Scientist: The target is a cyclophilin-like fold protein from Parabacteroides.

Target sequence: MKHLMALCVLTTIFSLASCGKDDVNATEPVVDTAHRLAIVIGSQTITATLYDNPTSRDFISRLPLTVDLNDYGGTEKVFTPSPELTTDNSPSGMNPQAGDIALFAPWGNIVIYYRNGTSSGSLIPIGRIENGINALNISGTILNVRFELTSVEP

Starting nanobody, numbered sequentially: DVQLVESGGGSVQAGGSLRLSCAASGKTLSTYAMGWFRQAPGKEREGVAAGKLSRGKMYYADSVKGRFTVSLDNAENTVYLQMNSLKPEDTALYYCAAAPITGPLGSNPEDLAYWGQGTQVTVSS

This is the structural model for those sequences.
Amino acid sequence: MKHLMALCVLTTIFSLASCGKDDVNATEPVVDTAHRLAIVIGSQTITATLYDNPTSRDFISRLPLTVDLNDYGGTEKVFTPSPELTTDNSPSGMNPQAGDIALFAPWGNIVIYYRNGTSSGSLIPIGRIENGINALNISGTILNVRFELTSVEP
Amino acid sequence: DVQLVESGGGSVQAGGSLRLSCAASGKTLSTYAMGWFRQAPGKEREGVAAGKLSRGKMYYADSVKGRFTVSLDNAENTVYLQMNSLKPEDTALYYCAAAPITGPLGSNPEDLAYWGQGTQVTVSS
Repeated sequence: MKHLMALCVLTTIFSLASCGKDDVNATEPVVDTAHRLAIVIGSQTITATLYDNPTSRDFISRLPLTVDLNDYGGTEKVFTPSPELTTDNSPSGMNPQAGDIALFAPWGNIVIYYRNGTSSGSLIPIGRIENGINALNISGTILNVRFELTSVEP
Repeated sequence: DVQLVESGGGSVQAGGSLRLSCAASGKTLSTYAMGWFRQAPGKEREGVAAGKLSRGKMYYADSVKGRFTVSLDNAENTVYLQMNSLKPEDTALYYCAAAPITGPLGSNPEDLAYWGQGTQVTVSS
């Protein structure tokens, strides 16, 4: 079974909930796991949950990273992964809210919203901040921000 | 600085085709982020296509996907917008815009640094 075992199960919270109950044998447990992200800024830590899609998995494969976060428009902190993340076969389109993490496909940059943004069909959802968002509410560029996976705990 | 000049606009019947040109002076567009935009009378300006020219992949608005195509001629330092199967709803003033990929870019394609003056496209029914 191609990707349907590992990847489909992880994303069963999206459209096809039918994947969860019928195809998995009754004797095998279905384990939903999500990757957790830590964004470390000095002594502060932001925690986030990463979604399961090809772009998010590409991002995860690059971790850990240390980058500078530039400010955009007083609503977003941004950086561009190098090489750029894949956009193939990922969902696109969202109405970004404070706490959302996305890829803006045309420019290839990761955008982290600390205030609500503008709806766009070109945003690929990556994840969502669970705690610590206020660490991003500072003006200008934030230097030496570390992105790293934490333990995978549902 | 880079200067952008659009051309190729005009009048065409519904179902027809036009090719717009965005000629750049001074800088090589292949190292730029760029977009095509349009503004119909009484409407807000909207993105039509956007992307990095070096990647060779452009992202299109749903309303034009499959009908419009962006291409780059490196020798002429000119970006084209090929518009096929034109509809009256495509009537607008069309702009090209660009910015260096080394500058700060967010999630709003209209925040590009350099803009052309626009070229009018009119599609009659």

Colleague: All structures and binding outcomes here are computed, and none is backed by experiment.

Scientist: The first mutant has G106D and P109G in CDR3. G106's backbone hydrogen-bonds to target N109, and P109 rests against target F104. What happens?

Colleague: Predicted affinity is far lower, so the start remains the baseline. No reliable placement emerges. Aspartate may crowd a tight turn, or glycine may loosen the loop.

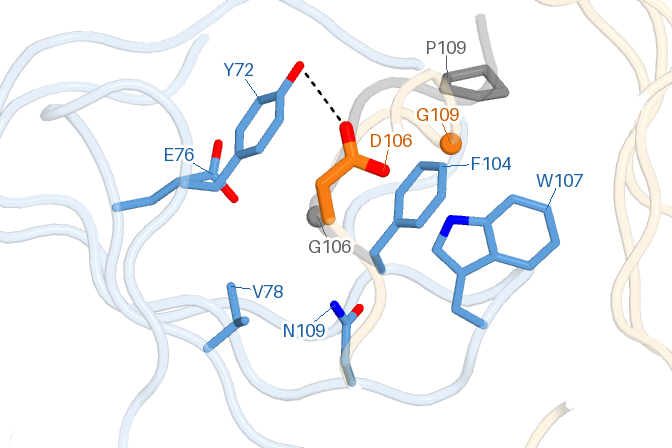
G106D and P109G near target F104 and N109, with old side chains gray, new ones orange and target residues blue. Throughout, dashed lines are the polar contacts of just the one model drawn; only those that persist from model to model count as bonds in the text.

Scientist: What about P104I in CDR3, where the proline makes no lasting contact?

Colleague: It is predicted to improve binding and becomes the baseline. Isoleucine lies against target N70 and Y72, probably burying surface that proline left uncovered.

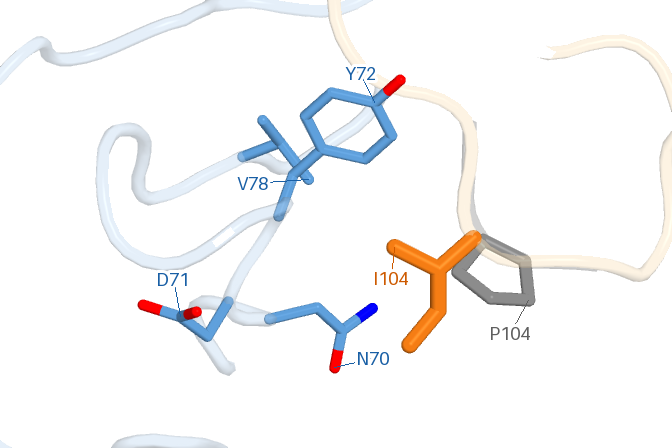
P104I beside target N70 and Y72.

Scientist: And Y32F with P109E? Y32, in CDR1, has no steady contact, while P109 meets target F104.

Colleague: The mutant outperforms in silico, and both edits carry forward. F32 still makes no steady contact, and E109 keeps the one with target F104, so the contacts don't explain the gain.

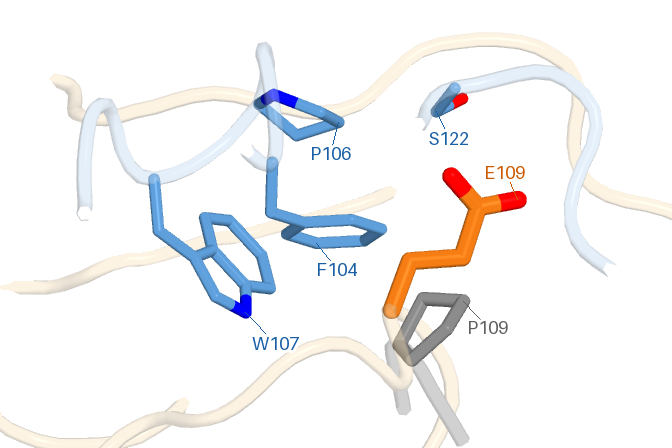
P109E near target F104.

Scientist: In CDR2, A50 sits against target P106 and W107, and G51 grazes both. How do A50S and G51A fare?

Colleague: They are computed to be strongly unfavorable. S50 hydrogen-bonds to the backbone of target P106, but the pose shifts, and binder R55, Y59 and S107 each lose a hydrogen bond. This spot may have little tolerance for added bulk or polarity.

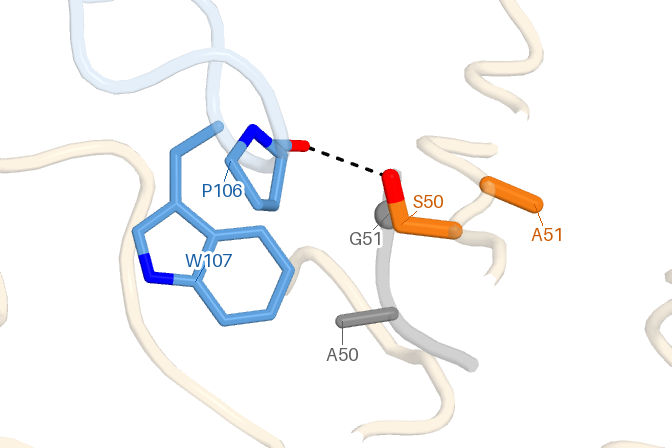
A50S and G51A beside target P106 and W107.

Scientist: Take Y59A with D111P. Y59, in CDR2, hydrogen-bonds to target T87 and covers A105 and P106. D111, in CDR3, leans on and hydrogen-bonds to target Y72.

Colleague: Expect a much weaker binder. A59 still meets target A105 and P106 but loses T87, and P111 hardly reaches target Y72. New hydrogen bonds from binder N108 apparently cannot compensate.

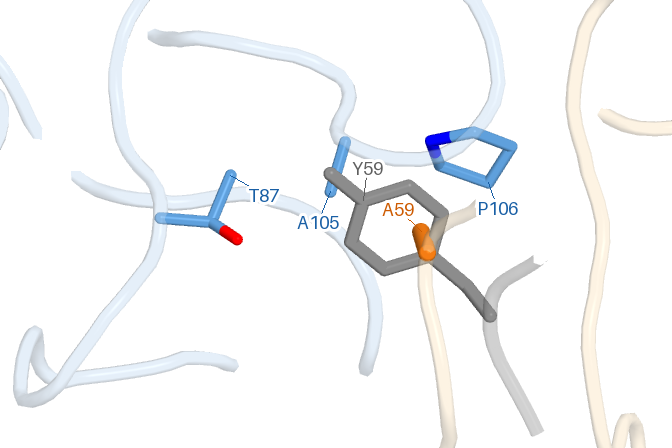
Y59A near target T87, A105 and P106.

Scientist: What of R55I with L105M? R55, in CDR2, forms a salt bridge with target E84 and hydrogen-bonds to the backbone of target P106. L105, in CDR3, touches target W107, and its backbone bonds to target N109.

Colleague: Predicted affinity is about the same, and the baseline stays. Methionine preserves leucine's contacts, while I55 only brushes target E84. That salt bridge may be dispensable here, perhaps because binder K52 also pairs with it.

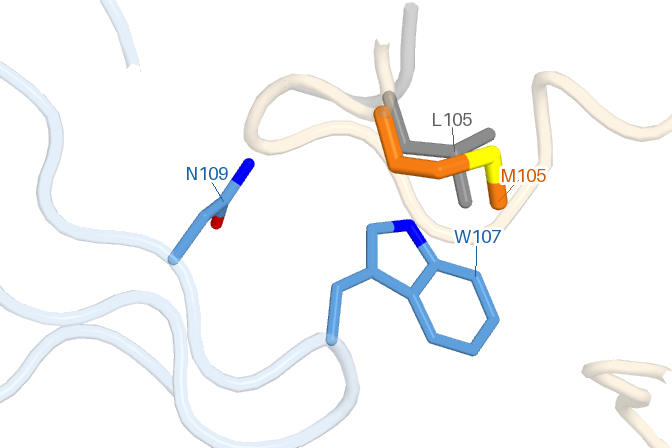
L105M beside target W107 and N109.

Scientist: Then I104H with S107D? I104 lies against target N70 and Y72. S107, in CDR3, hydrogen-bonds to target E76 and Y113 and touches F104.

Colleague: The pair badly underperforms in silico, with no trustworthy pose. Aspartate would put negative charge beside target E76, and histidine may suit isoleucine's patch poorly.

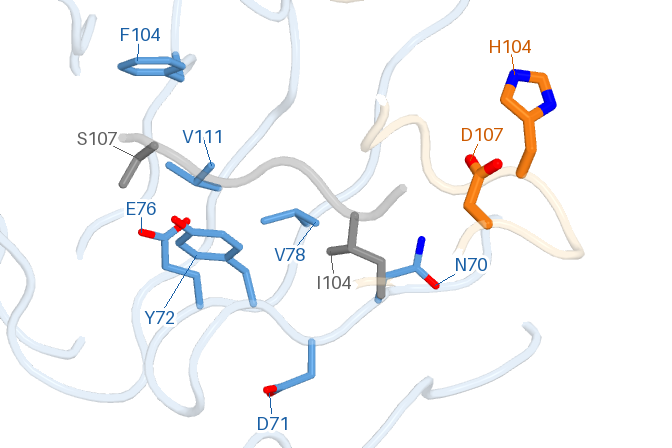
I104H and S107D overlaid on the baseline pose, near target N70, Y72 and E76.

Scientist: How about M34I in CDR1 and N108Q in CDR3? M34 skims target W107, and N108 skims target Y72, F104 and W107.

Colleague: They are predicted to impair binding. Contacts stay faint, with Q108 also brushing target T118, so the cause is unclear.

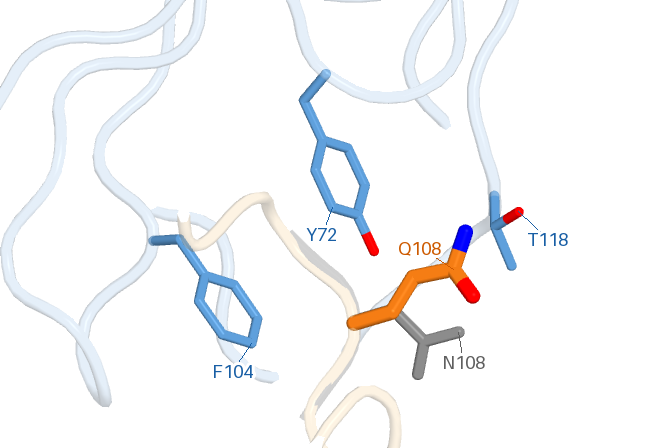
N108Q near target Y72, F104 and T118.

Scientist: And Y59Q with L105N? Y59 engages target T87, A105 and P106, while L105 meets target W107 and N109.

Colleague: Predicted affinity is much lower, and the binder's position is uncertain. Both edits put polar amides where a ring or hydrocarbon chain covered the target, which probably weakens hydrophobic packing.

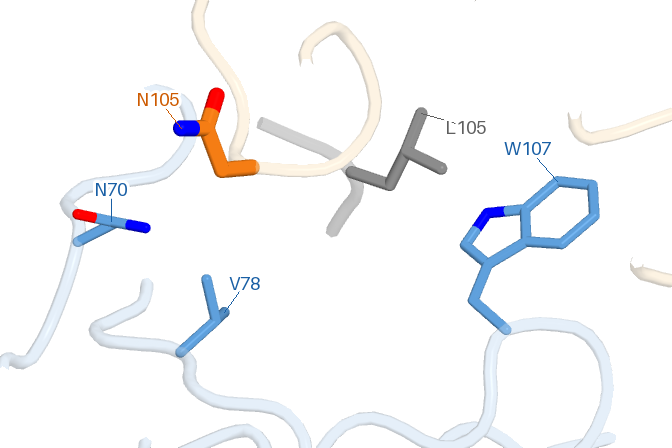
L105N overlaid on the baseline pose, near target W107.

Scientist: Consider K52V with A113D. K52, in CDR2, salt-bridges to target E84, touches target W107 and hydrogen-bonds to its backbone. A113, in CDR3, has no steady contact.

Colleague: This is expected to be a stronger binder and becomes the baseline. Valine keeps the contact with target W107, and binder R55 takes over the backbone bond while still pairing with target E84. Lysine's charge may have been redundant, though D113, still without steady contact, could contribute indirectly.

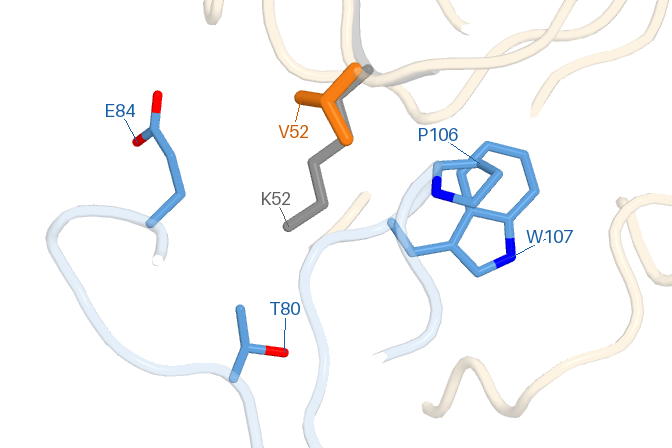
K52V near target E84 and W107.

Scientist: What do L105I and N108W do? L105 meets target W107 and N109, and N108 lightly touches target Y72, F104 and W107.

Colleague: They are computed to be highly unfavorable, although the contacts hardly change. Tryptophan's bulk or isoleucine's branching near the backbone might strain the loop.

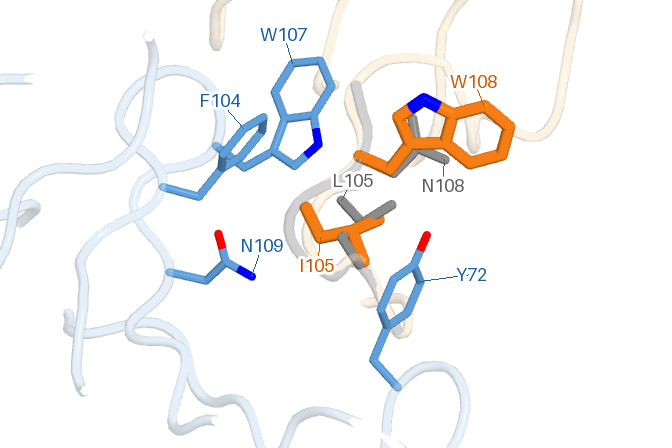
L105I and N108W near target Y72, F104, W107 and N109.

Scientist: And S107G with D111Y? S107 hydrogen-bonds to target E76 and Y113 and touches F104. D111 contacts and hydrogen-bonds to target Y72.

Colleague: Predicted affinity is higher, and both join the baseline. G107 retains only the backbone bond to target E76, while Y111 lies against target Y72 and hydrogen-bonds to T118. Binder G106 and N108 gain bonds to target W107 and S119, and binder E109 trades target F104 for a bond to S120. Glycine's flexibility and tyrosine's reach may together let CDR3 reseat.

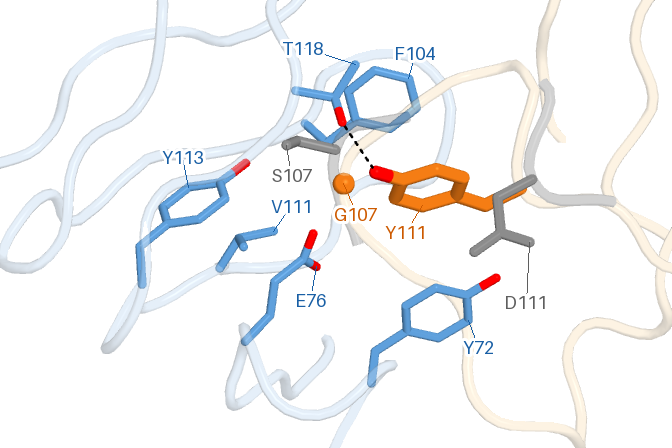
S107G and D111Y near target Y72, E76 and T118, with the old binder overlaid on the new pose.

Scientist: What about R55Y with I104L? R55 pairs with target E84 and bonds to the backbone of target W107. I104 covers target N70 and Y72.

Colleague: The mutant underperforms severely in silico and has no dependable pose. With K52 gone, losing R55 removes the remaining salt bridge to target E84, which may matter more now. Leucine's different shape could also be responsible.

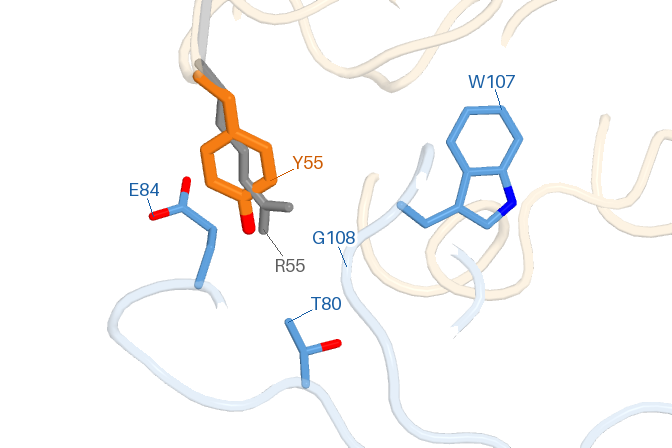
R55Y overlaid on the baseline pose, near target E84 and W107.

Scientist: How do E109R and Y111F fare? E109 hydrogen-bonds to target S120. Y111 meets target Y72 and hydrogen-bonds to T118.

Colleague: They are predicted to impair binding greatly. R109 finds no steady partner. F111 stays against target Y72, adding a backbone bond, but lacks the hydroxyl for T118. Binder V52 and G106 lose contacts too, suggesting that the lost bonds helped position the nanobody.

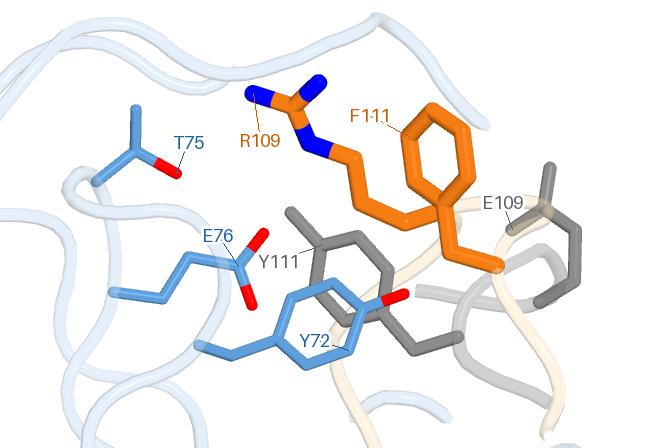
E109R and Y111F near target Y72, with the old binder overlaid on the new pose.

Scientist: And N108S with Y111D? N108 bonds to the backbone of target S119, and Y111 spans target Y72 and T118.

Colleague: This is expected to be a far weaker binder. S108 bonds to target W107 in place of binder G106, D111 returns to target Y72 alone, and binder E109 again touches target F104. The shorter side chains probably cannot reach target T118 and S119.

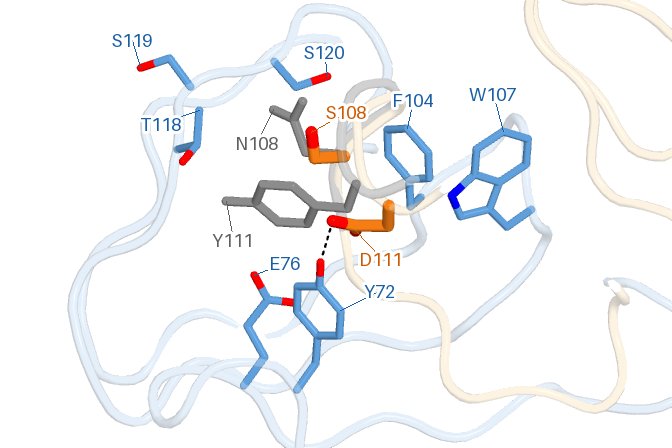
N108S and Y111D near target Y72, W107, T118 and S119.

Scientist: What of G107R with E109I? G107's backbone bonds to target E76, and E109 bonds to target S120.

Colleague: They are computed to be very unfavorable, leaving no credible placement. Arginine may be too large here despite the acidic neighbor, and isoleucine's side chain cannot hydrogen-bond.

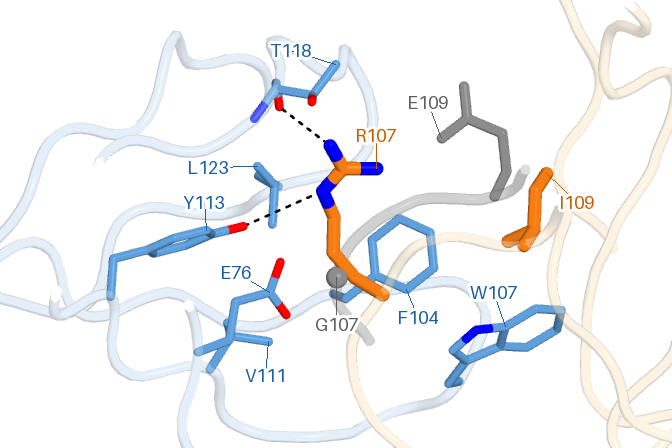
G107R and E109I near target E76, F104 and Y113.

Scientist: Which design comes out best overall?

Colleague: The one carrying Y32F, K52V, P104I, S107G, P109E, D111Y and A113D. Its predicted affinity is far higher than the start's, and its interface is modelled with confidence.

Final sequence: DVQLVESGGGSVQAGGSLRLSCAASGKTLSTFAMGWFRQAPGKEREGVAAGVLSRGKMYYADSVKGRFTVSLDNAENTVYLQMNSLKPEDTALYYCAAAPITGILGGNEEYLDYWGQGTQVTVSS

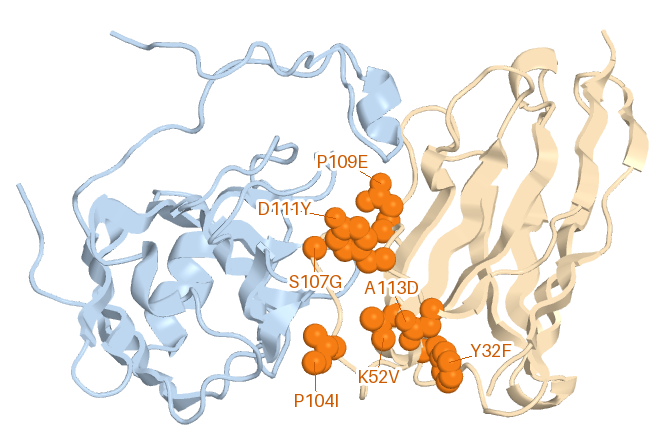
The whole final complex, with the target pale blue, the binder pale orange and changed side chains as orange spheres.

Scientist: So what does this target want from a binder?

Colleague: The predictions favor nonpolar side chains around target W107, supplied by binder A33, A50, V52, L105 and L112, plus isoleucine at binder 104 against target N70 and Y72. In CDR2, they favor R55 and K57 opposite target E84 and D88, with Y59 covering target P106 and bonding to T87.

In CDR3, they favor glycines at 106 and 107, whose backbones bond to target W107, N109 and E76. Binder N108, E109 and Y111 add hydrogen bonds to target S119, S120 and T118.

They argue against enlarging binder positions 50 and 51, putting charge at 106 or 107, making 105 polar, resizing N108 or shortening either interface tyrosine. Those edits all came in pairs, so the blame on any one remains an inference.